Nanobody mutations at a helical site on a RelE/ParE family toxin

This site posed a problem of mixed chemistry. Its largely helical surface interleaved aromatic and aliphatic side chains with acidic and basic ones, so a binder had to cover nonpolar patches while leaving the neighboring charges either paired or open to water. The target was a type II toxin-antitoxin system RelE/ParE family toxin from Sphingobacteriaceae, and the binder was a 113-residue nanobody. All structures and effects on binding here were computed from a model's assessment of the interface, not measured.

Target sequence: MAKRRLVISRSAYLDIDRIVEFNNTRNQSDTYSKKIIKGLFSYFNVLIVNPNIGIKTNDPKVLLLVWDLFYILYEVSNNLIIILSIYHQKENLKR

Starting nanobody: DVQLQASGGGSVQAGGSLRLSCVASQNVSSFLQMGWYRQVPGSQRERVALIFGDDTDYAGSVEGRFTISRDNAKNSIYLQMNNLKPEDSAVYYCRAISPDIYWGQGTQVTVSS

Predicted structure:
Amino acid sequence: MAKRRLVISRSAYLDIDRIVEFNNTRNQSDTYSKKIIKGLFSYFNVLIVNPNIGIKTNDPKVLLLVWDLFYILYEVSNNLIIILSIYHQKENLKR
Amino acid sequence: DVQLQASGGGSVQAGGSLRLSCVASQNVSSFLQMGWYRQVPGSQRERVALIFGDDTDYAGSVEGRFTISRDNAKNSIYLQMNNLKPEDSAVYYCRAISPDIYWGQGTQVTVSS
């Protein structure tokens, strides 16, 4: 049985940096950012085991995982889980 | 626990070059993301360059002048800084995410006009 691989897209890597630096600057501490990153990666590991737990979106290839106040957009193919973007719910509201 | 050791700072005339190094206590390819940040006293720390997987990203102010790279054999990342300007003067820090967050100590870069 083939293992699924987690792939983080360029956009998602930049989202991680944005989330970390926004919260570090706002709180003048890494503490909350460390919790966010640990939580995100705990859920990425859940996706490796249960890739279809996300909510369907308008794009049939794209699923939405809601964790805490964060939206995680991802895609499932054969042996890959591809993290497409990560954003806070308030970021979405301020577009 | 991850340790990051940054080095390579110094003084240089405008237009000159420096290369910063950051050596990690574990395999640098295992980090989700590494990067360089800089800080001028009294200002917020700002992103300079990121490396993640086989991709990179740069702040607009350094794009075309700075290059981030990774050497897995030496457990290191580098920042090649060319055509340095006085506004590049700052303390430079390396950061790694794994998923915990680690910072190296700073290395001072001073560019004189």
């Amino acid at each position: 049985m083939a293992k699924r691989r987690l792939v983080i897209s360029r956009s998602a890597y930049l989202d991680i940096d944005r989330i970390v630096e926004f919260n570090n600057t706002r709180n003048q501490s890494d503490t909350y950012s460390k919790k966010i990153i640990k939580g995100l990666f705990s859920y990425f590991n859940v996706l490796i085991v249960n890739p279809n737990i996300g909510i369907k979106t308008n794009d049939p290839k794209v699923l939405l995982l809601v964790w805490d106040l964060f939206y995680i957009l991802y895609e499932v193919s054969n042996n890959l889980i591809i993290i497409l973007s990560i954003y806070h719910q308030k970021e979405n509201l301020k577009r | 626990d991850v340790q990051l050791q940054a080095s390579g700072g110094g003084s240089v005339q405008a237009g000159g070059s420096l290369r910063l190094s950051c050596v990690a206590s574990q395999n640098v390819s295992s980090f989700l993301q590494m990067g360089w940040y800089r800080q001028v006293p009294g200002s917020q720390r700002e992103r300079v360059a990121l490396i993640f997987g086989d991709d990179t990203d740069y702040a607009g102010s350094v794009e075309g002048r700075f290059t981030i790279s990774r050497d897995n054999a030496k457990n290191s990342i580098y920042l090649q800084m060319n055509n340095l300007k006085p506004e590049d003067s700052a303390v430079y820090y390396c950061r790694a995410i794994s998923p915990d967050i680690y910072w190296g100590q700073g290395t001072q870069v001073t560019v004189s006009s």

Residues were numbered sequentially along each chain, not by an antibody scheme, and every mutation was in the nanobody. At the start, its CDR1 loop met target Y13 and F41, CDR2 covered target R10, Y13 and L14, and CDR3 reached from the target's acidic D17 and E21 to its basic K34 and K38. Each round began from the working design, the best one up to that point.

Round 1 combined L50Q, D57W and I97L, and predicted binding was much weaker. Binder L50 had rested against target D17, D57 had formed a salt bridge with target R10, and I97 had grazed target I16, V20 and I37. The mutant could not be placed reliably on the target. Losing the charge pair was a plausible cause, but the mutations could not be judged separately, and all were dropped.

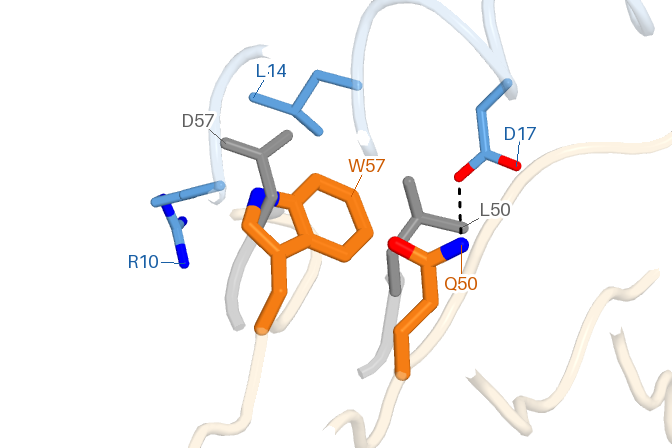
D57W and L50Q near target R10, L14 and D17, with old side chains in gray, new ones in orange and target residues in blue. Each close-up shows one of several predicted models, with close polar atoms joined by dashes; only those that persist from model to model count as bonds in the text.

Round 2 tried F52M, and predicted affinity fell. The binder's CDR2 phenylalanine had lain against target R10, Y13 and L14, whereas methionine gave no trustworthy arrangement of the complex. A flexible chain may have been a poor substitute for a flat, rigid ring, and F52 stayed.

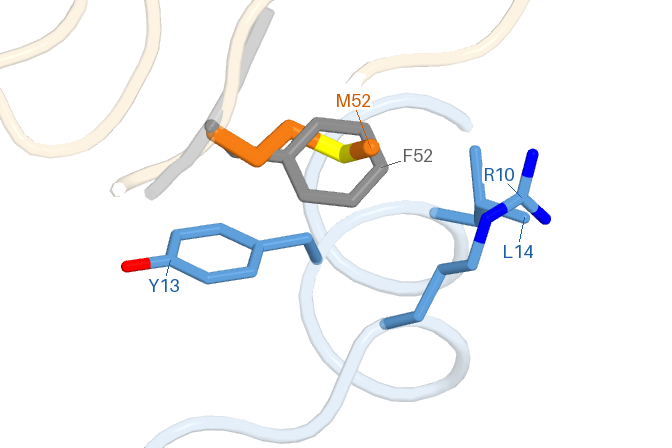
F52M beside target R10, Y13 and L14.

In round 3, L32F made the modelled interaction stronger. Leucine at this CDR1 position had leaned on target F41 alone, while phenylalanine also reached target I8, Y13 and I16. The larger ring probably filled this nonpolar patch more completely. F32 entered the working design.

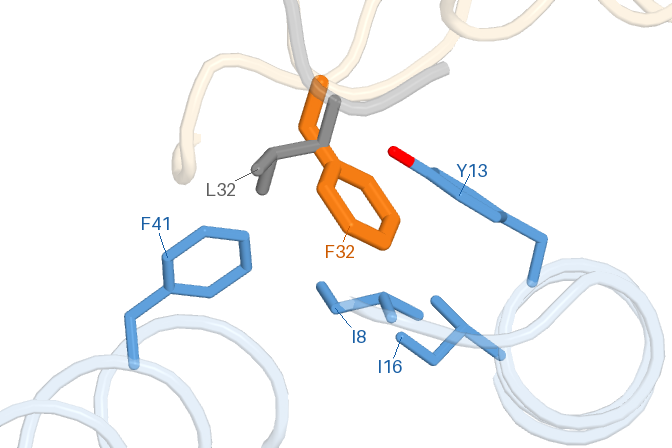
L32F among target I8, Y13, I16 and F41.

Round 4 introduced F52I, which was expected to reduce affinity sharply. The ring's contacts with target R10, Y13 and L14 gave way to an uncertain binding geometry, and the mutation was discarded. Since both isoleucine and methionine are hydrophobic, the position seemed to need the size or shape of the ring as well.

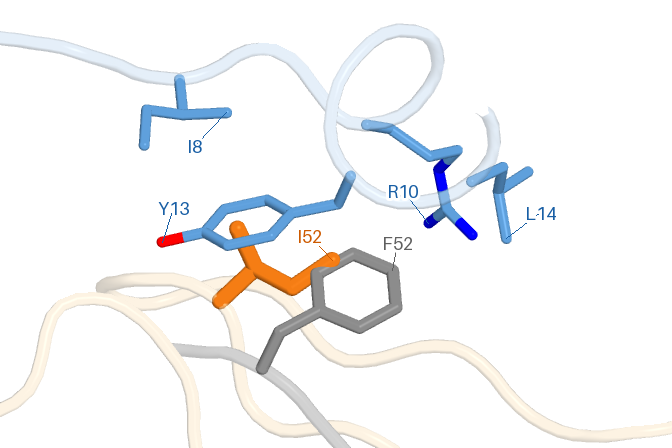
F52I with target I8, R10, Y13 and L14.

With S98G in round 5, predicted affinity rose. The CDR3 serine had made no consistent contact, and glycine only brushed target I37 and F41. Nearby, binder I97 settled against target I37, although binder F32 lost its hold on target Y13 and I16. Glycine allows backbone angles that other residues disfavor, so the benefit may have come from an adjustment of the loop. G98 was carried forward.

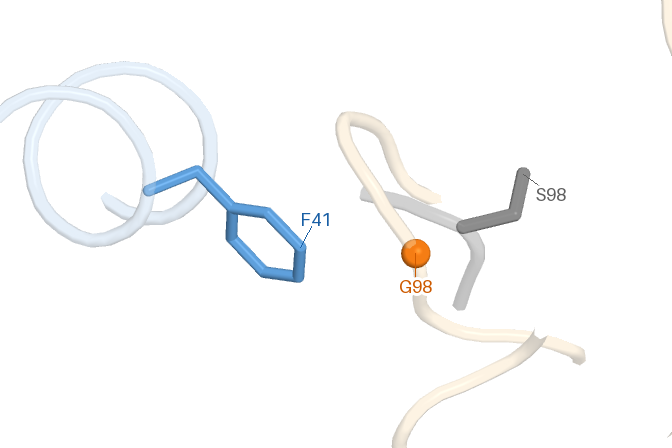
S98G near target F41.

Round 6 tested I101L, and predicted binding was essentially unchanged. In CDR3, isoleucine had contacted target V20, S33, K34 and I37. Leucine met target V20, D30 and K34, with a backbone hydrogen bond to K34. This looked like an even trade between similar side chains, and the working design kept I101.

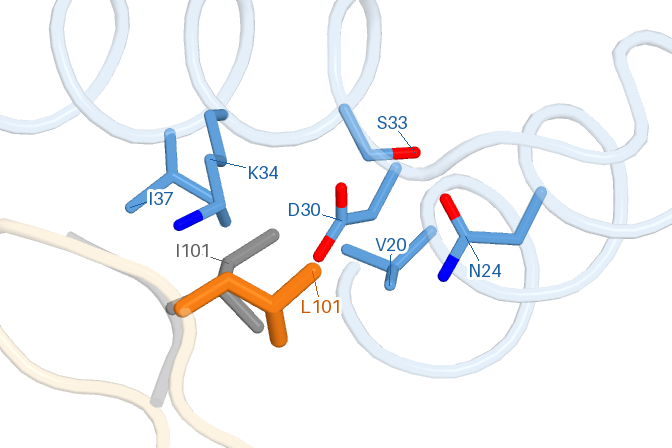
I101L with target V20, N24, D30, S33, K34 and I37.

Round 7 made I101D, and the modelled interaction became far weaker. No dependable placement replaced isoleucine's packing against target V20, S33, K34 and I37. Despite the nearby lysine, stripping water from a carboxylate beside valine and isoleucine was probably too costly. The mutation was not kept.

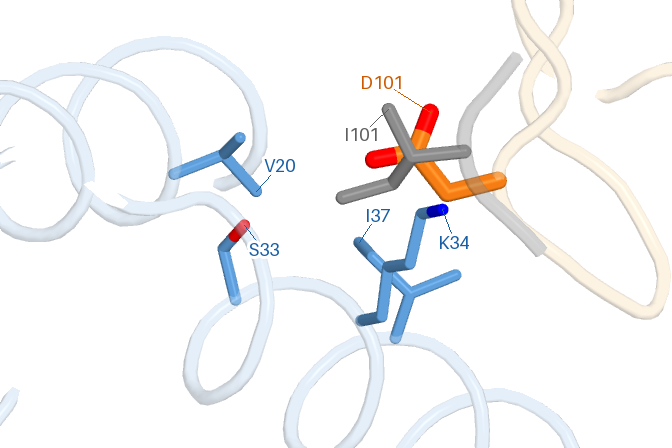
I101D with target V20, S33, K34 and I37.

Round 8 brought Q33M, and predicted binding was stronger. The CDR1 glutamine had hydrogen bonded to the backbone of target Y13. Methionine instead lay along target Y13, I16 and D17, and binder F32 regained its contacts with target Y13 and I16. Nonpolar packing here was apparently worth more than the hydrogen bond, and M33 joined the working design.

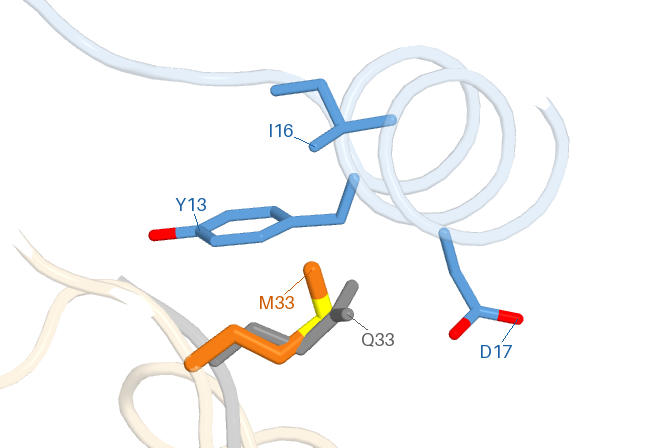
Q33M beside target Y13, I16 and D17.

Round 9 combined M33I, G98S and D100N, and predicted affinity fell steeply. Binder I33 retained target Y13 and I16 but lost D17, while binder F32 again slipped away from Y13 and I16. Binder S98, like the glycine before it, skimmed target I37 and F41. Binder D100 had packed against target K34 and formed a salt bridge with K38, but asparagine only grazed them. Any of these changes could have contributed, and the set was rejected.

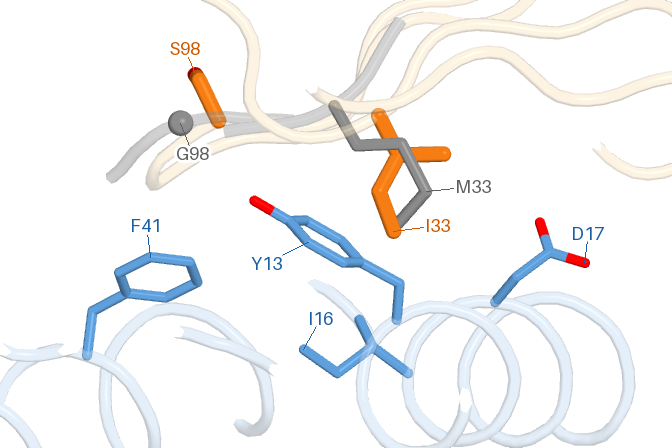
M33I and G98S with target Y13, I16, D17 and F41.

Round 10 repeated I101L, now alongside M33, and predicted affinity held about level. Leucine again kept target V20 and K34 and exchanged S33 and I37 for D30, this time without the backbone hydrogen bond. The working design stayed as it was.

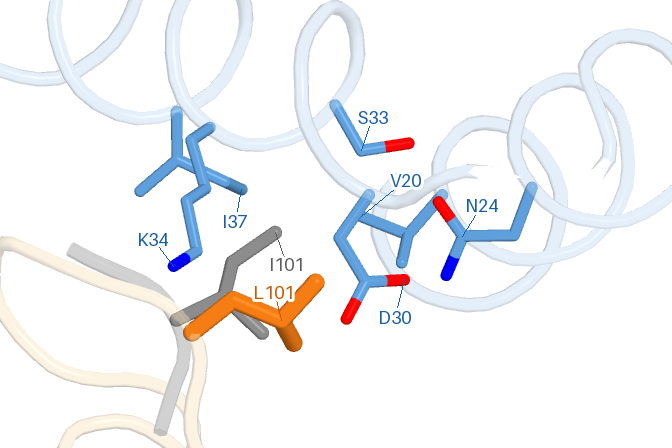
I101L among target V20, N24, D30, S33, K34 and I37.

In round 11, I101F weakened the modelled interaction. Phenylalanine retained target V20, S33 and K34 and added D30, but lost I37. Leucine had also lost I37 without penalty, so the ring's bulk or shape was a likelier explanation than that contact alone. I101 remained.

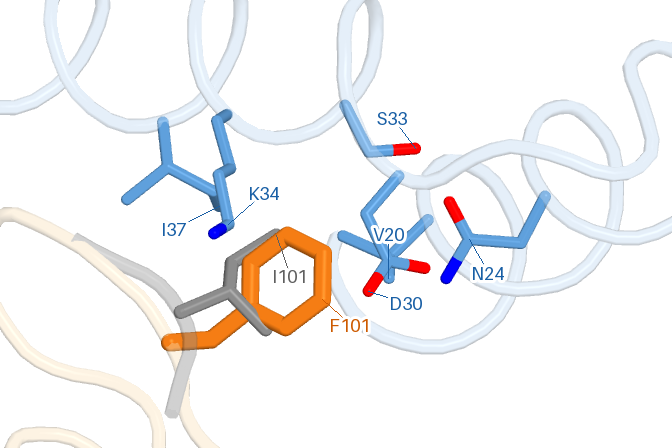
I101F with target V20, N24, D30, S33, K34 and I37.

Round 12 tried G98W, with no clear effect on predicted binding. Tryptophan pressed against target I37 and F41, which glycine had scarcely reached, and binder W103 gained a hydrogen bond to target D30. The added contact may have been offset by lost backbone freedom. The working design kept G98.

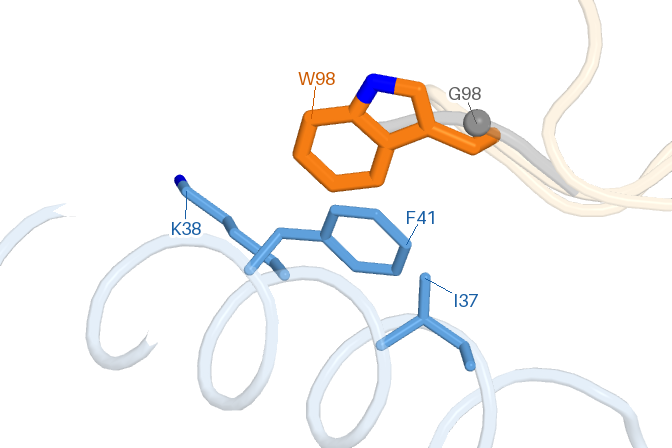
G98W beside target I37, K38 and F41.

Round 13 put together F52I, P99Y and I101Q, and predicted binding was far weaker. Binder F52 had covered target R10, Y13 and L14, P99 had lightly touched target I37, K38 and F41, and I101 had occupied the patch around target V20. The new complex was too uncertain to show what replaced these contacts. F52I had been very damaging alone and might have sufficed here, leaving the other effects unknown. None was retained.

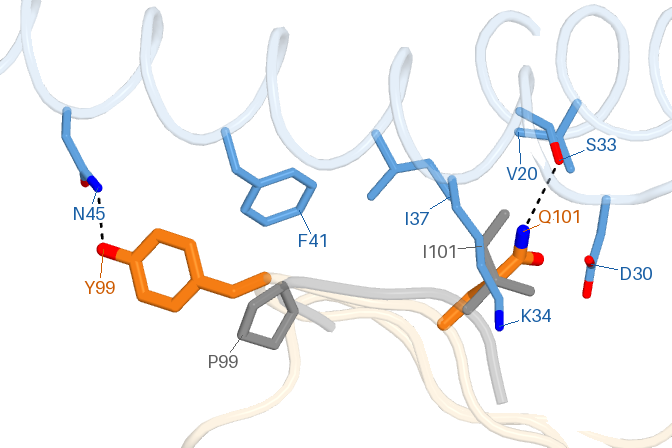
I101Q and P99Y with target V20, D30, S33, K34, I37, F41 and N45.

After G53S in round 14, the modelled interaction was about as strong as before. The CDR2 glycine had had no stable partner, while serine rested against target Y13. That small addition brought no evident advantage and was not adopted.

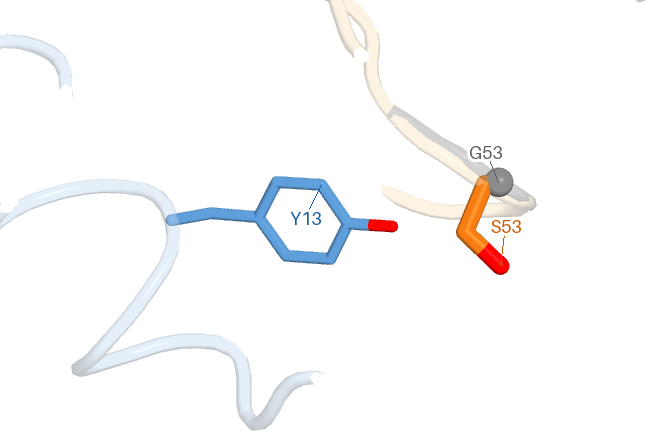
G53S next to target Y13.

Round 15 introduced L50T, which was expected to reduce affinity. Leucine in CDR2 had sat against target D17, but the shorter threonine hardly reached it, and binder M33 lost contact with target I16. Leucine's length may have helped keep the center of the interface closely packed, even beside a charged residue. L50 stayed.

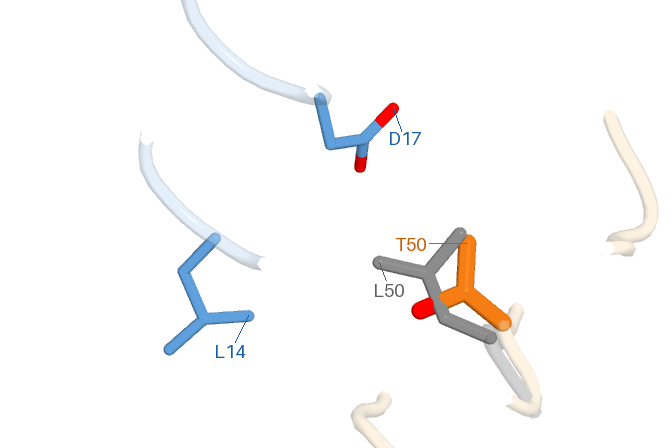
L50T near target L14 and D17.

Round 16 made T56Q, and predicted affinity showed little change. Both residues at this CDR2 position formed a backbone hydrogen bond to target R10, which probably explained why the side chain mattered little. Binder W103 gained a hydrogen bond to target D30 without apparent benefit, and T56 was kept.

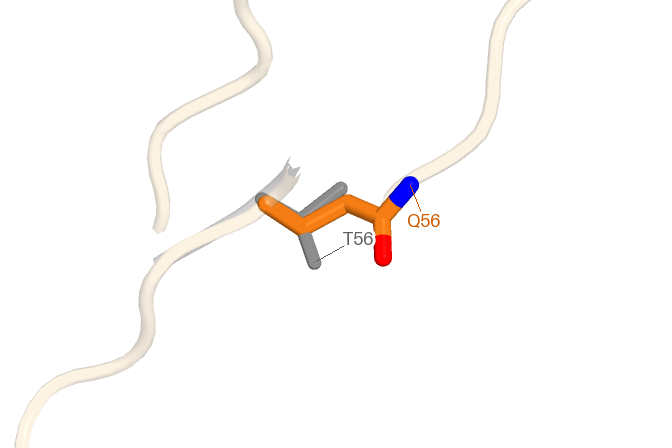
T56Q, with no target residue close enough to be drawn.

Round 17 combined P99R, D100S and I101L, and predicted binding became stronger. Binder R99 grazed target I37 and K38, as proline had, but no longer F41. Binder S100 gave up aspartate's salt bridge to target K38 and only brushed K34 and I37. Binder L101 exchanged target S33 for D30 while holding V20, K34 and I37, and binder M33 lost target I16. These contacts did not readily explain the gain. I101L alone had been neutral, which suggested a role for the other mutations or for the combination. All three were kept.

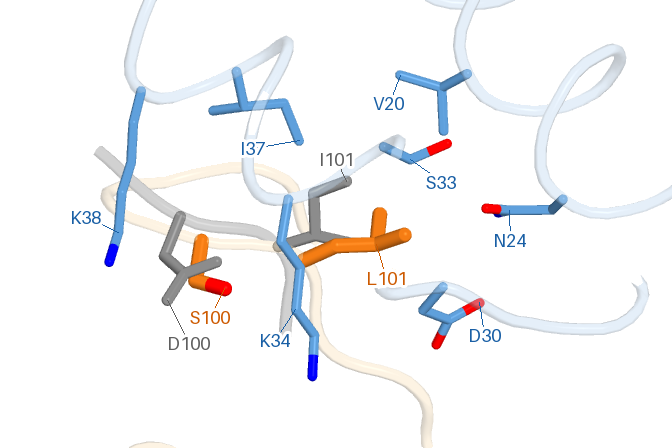
I101L and D100S with target V20, N24, D30, S33, K34, I37 and K38.

That design was the best overall, carrying L32F, Q33M, S98G, P99R, D100S and I101L. Its predicted binding was much stronger than that of the starting nanobody, and its interface was modelled with confidence.

Final nanobody: DVQLQASGGGSVQAGGSLRLSCVASQNVSSFFMMGWYRQVPGSQRERVALIFGDDTDYAGSVEGRFTISRDNAKNSIYLQMNNLKPEDSAVYYCRAIGRSLYWGQGTQVTVSS

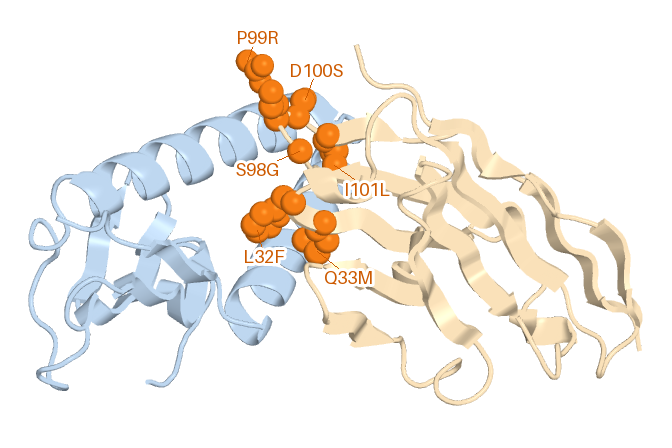
The whole final complex, with the target in pale blue, the binder in pale orange and side chains that differ from the start as orange spheres.

The predictions favored a binder that surrounded target Y13 with well-fitted nonpolar side chains: phenylalanine at binder position 32, reaching toward target I8, I16 and F41, methionine at 33, and phenylalanine at 52, against target R10 and L14. They also favored leucine over threonine at binder position 50, and leucine or isoleucine at 101 against target V20 and K34. In CDR3, glycine at 98 did better than serine and about as well as tryptophan, while R99 and S100 were supported only together with L101.

Around this packing, binder D55 and D57 paired with target R10, binder R95 with target D17 and E21, and binder R45 with target E21, while binder Y37 hydrogen bonded to target D17. These polar partners looked worth preserving, although none was tested alone. The predictions argued against replacing the ring at binder position 52 with methionine or isoleucine, against aspartate or phenylalanine at 101, and against assuming that an added contact would improve a design.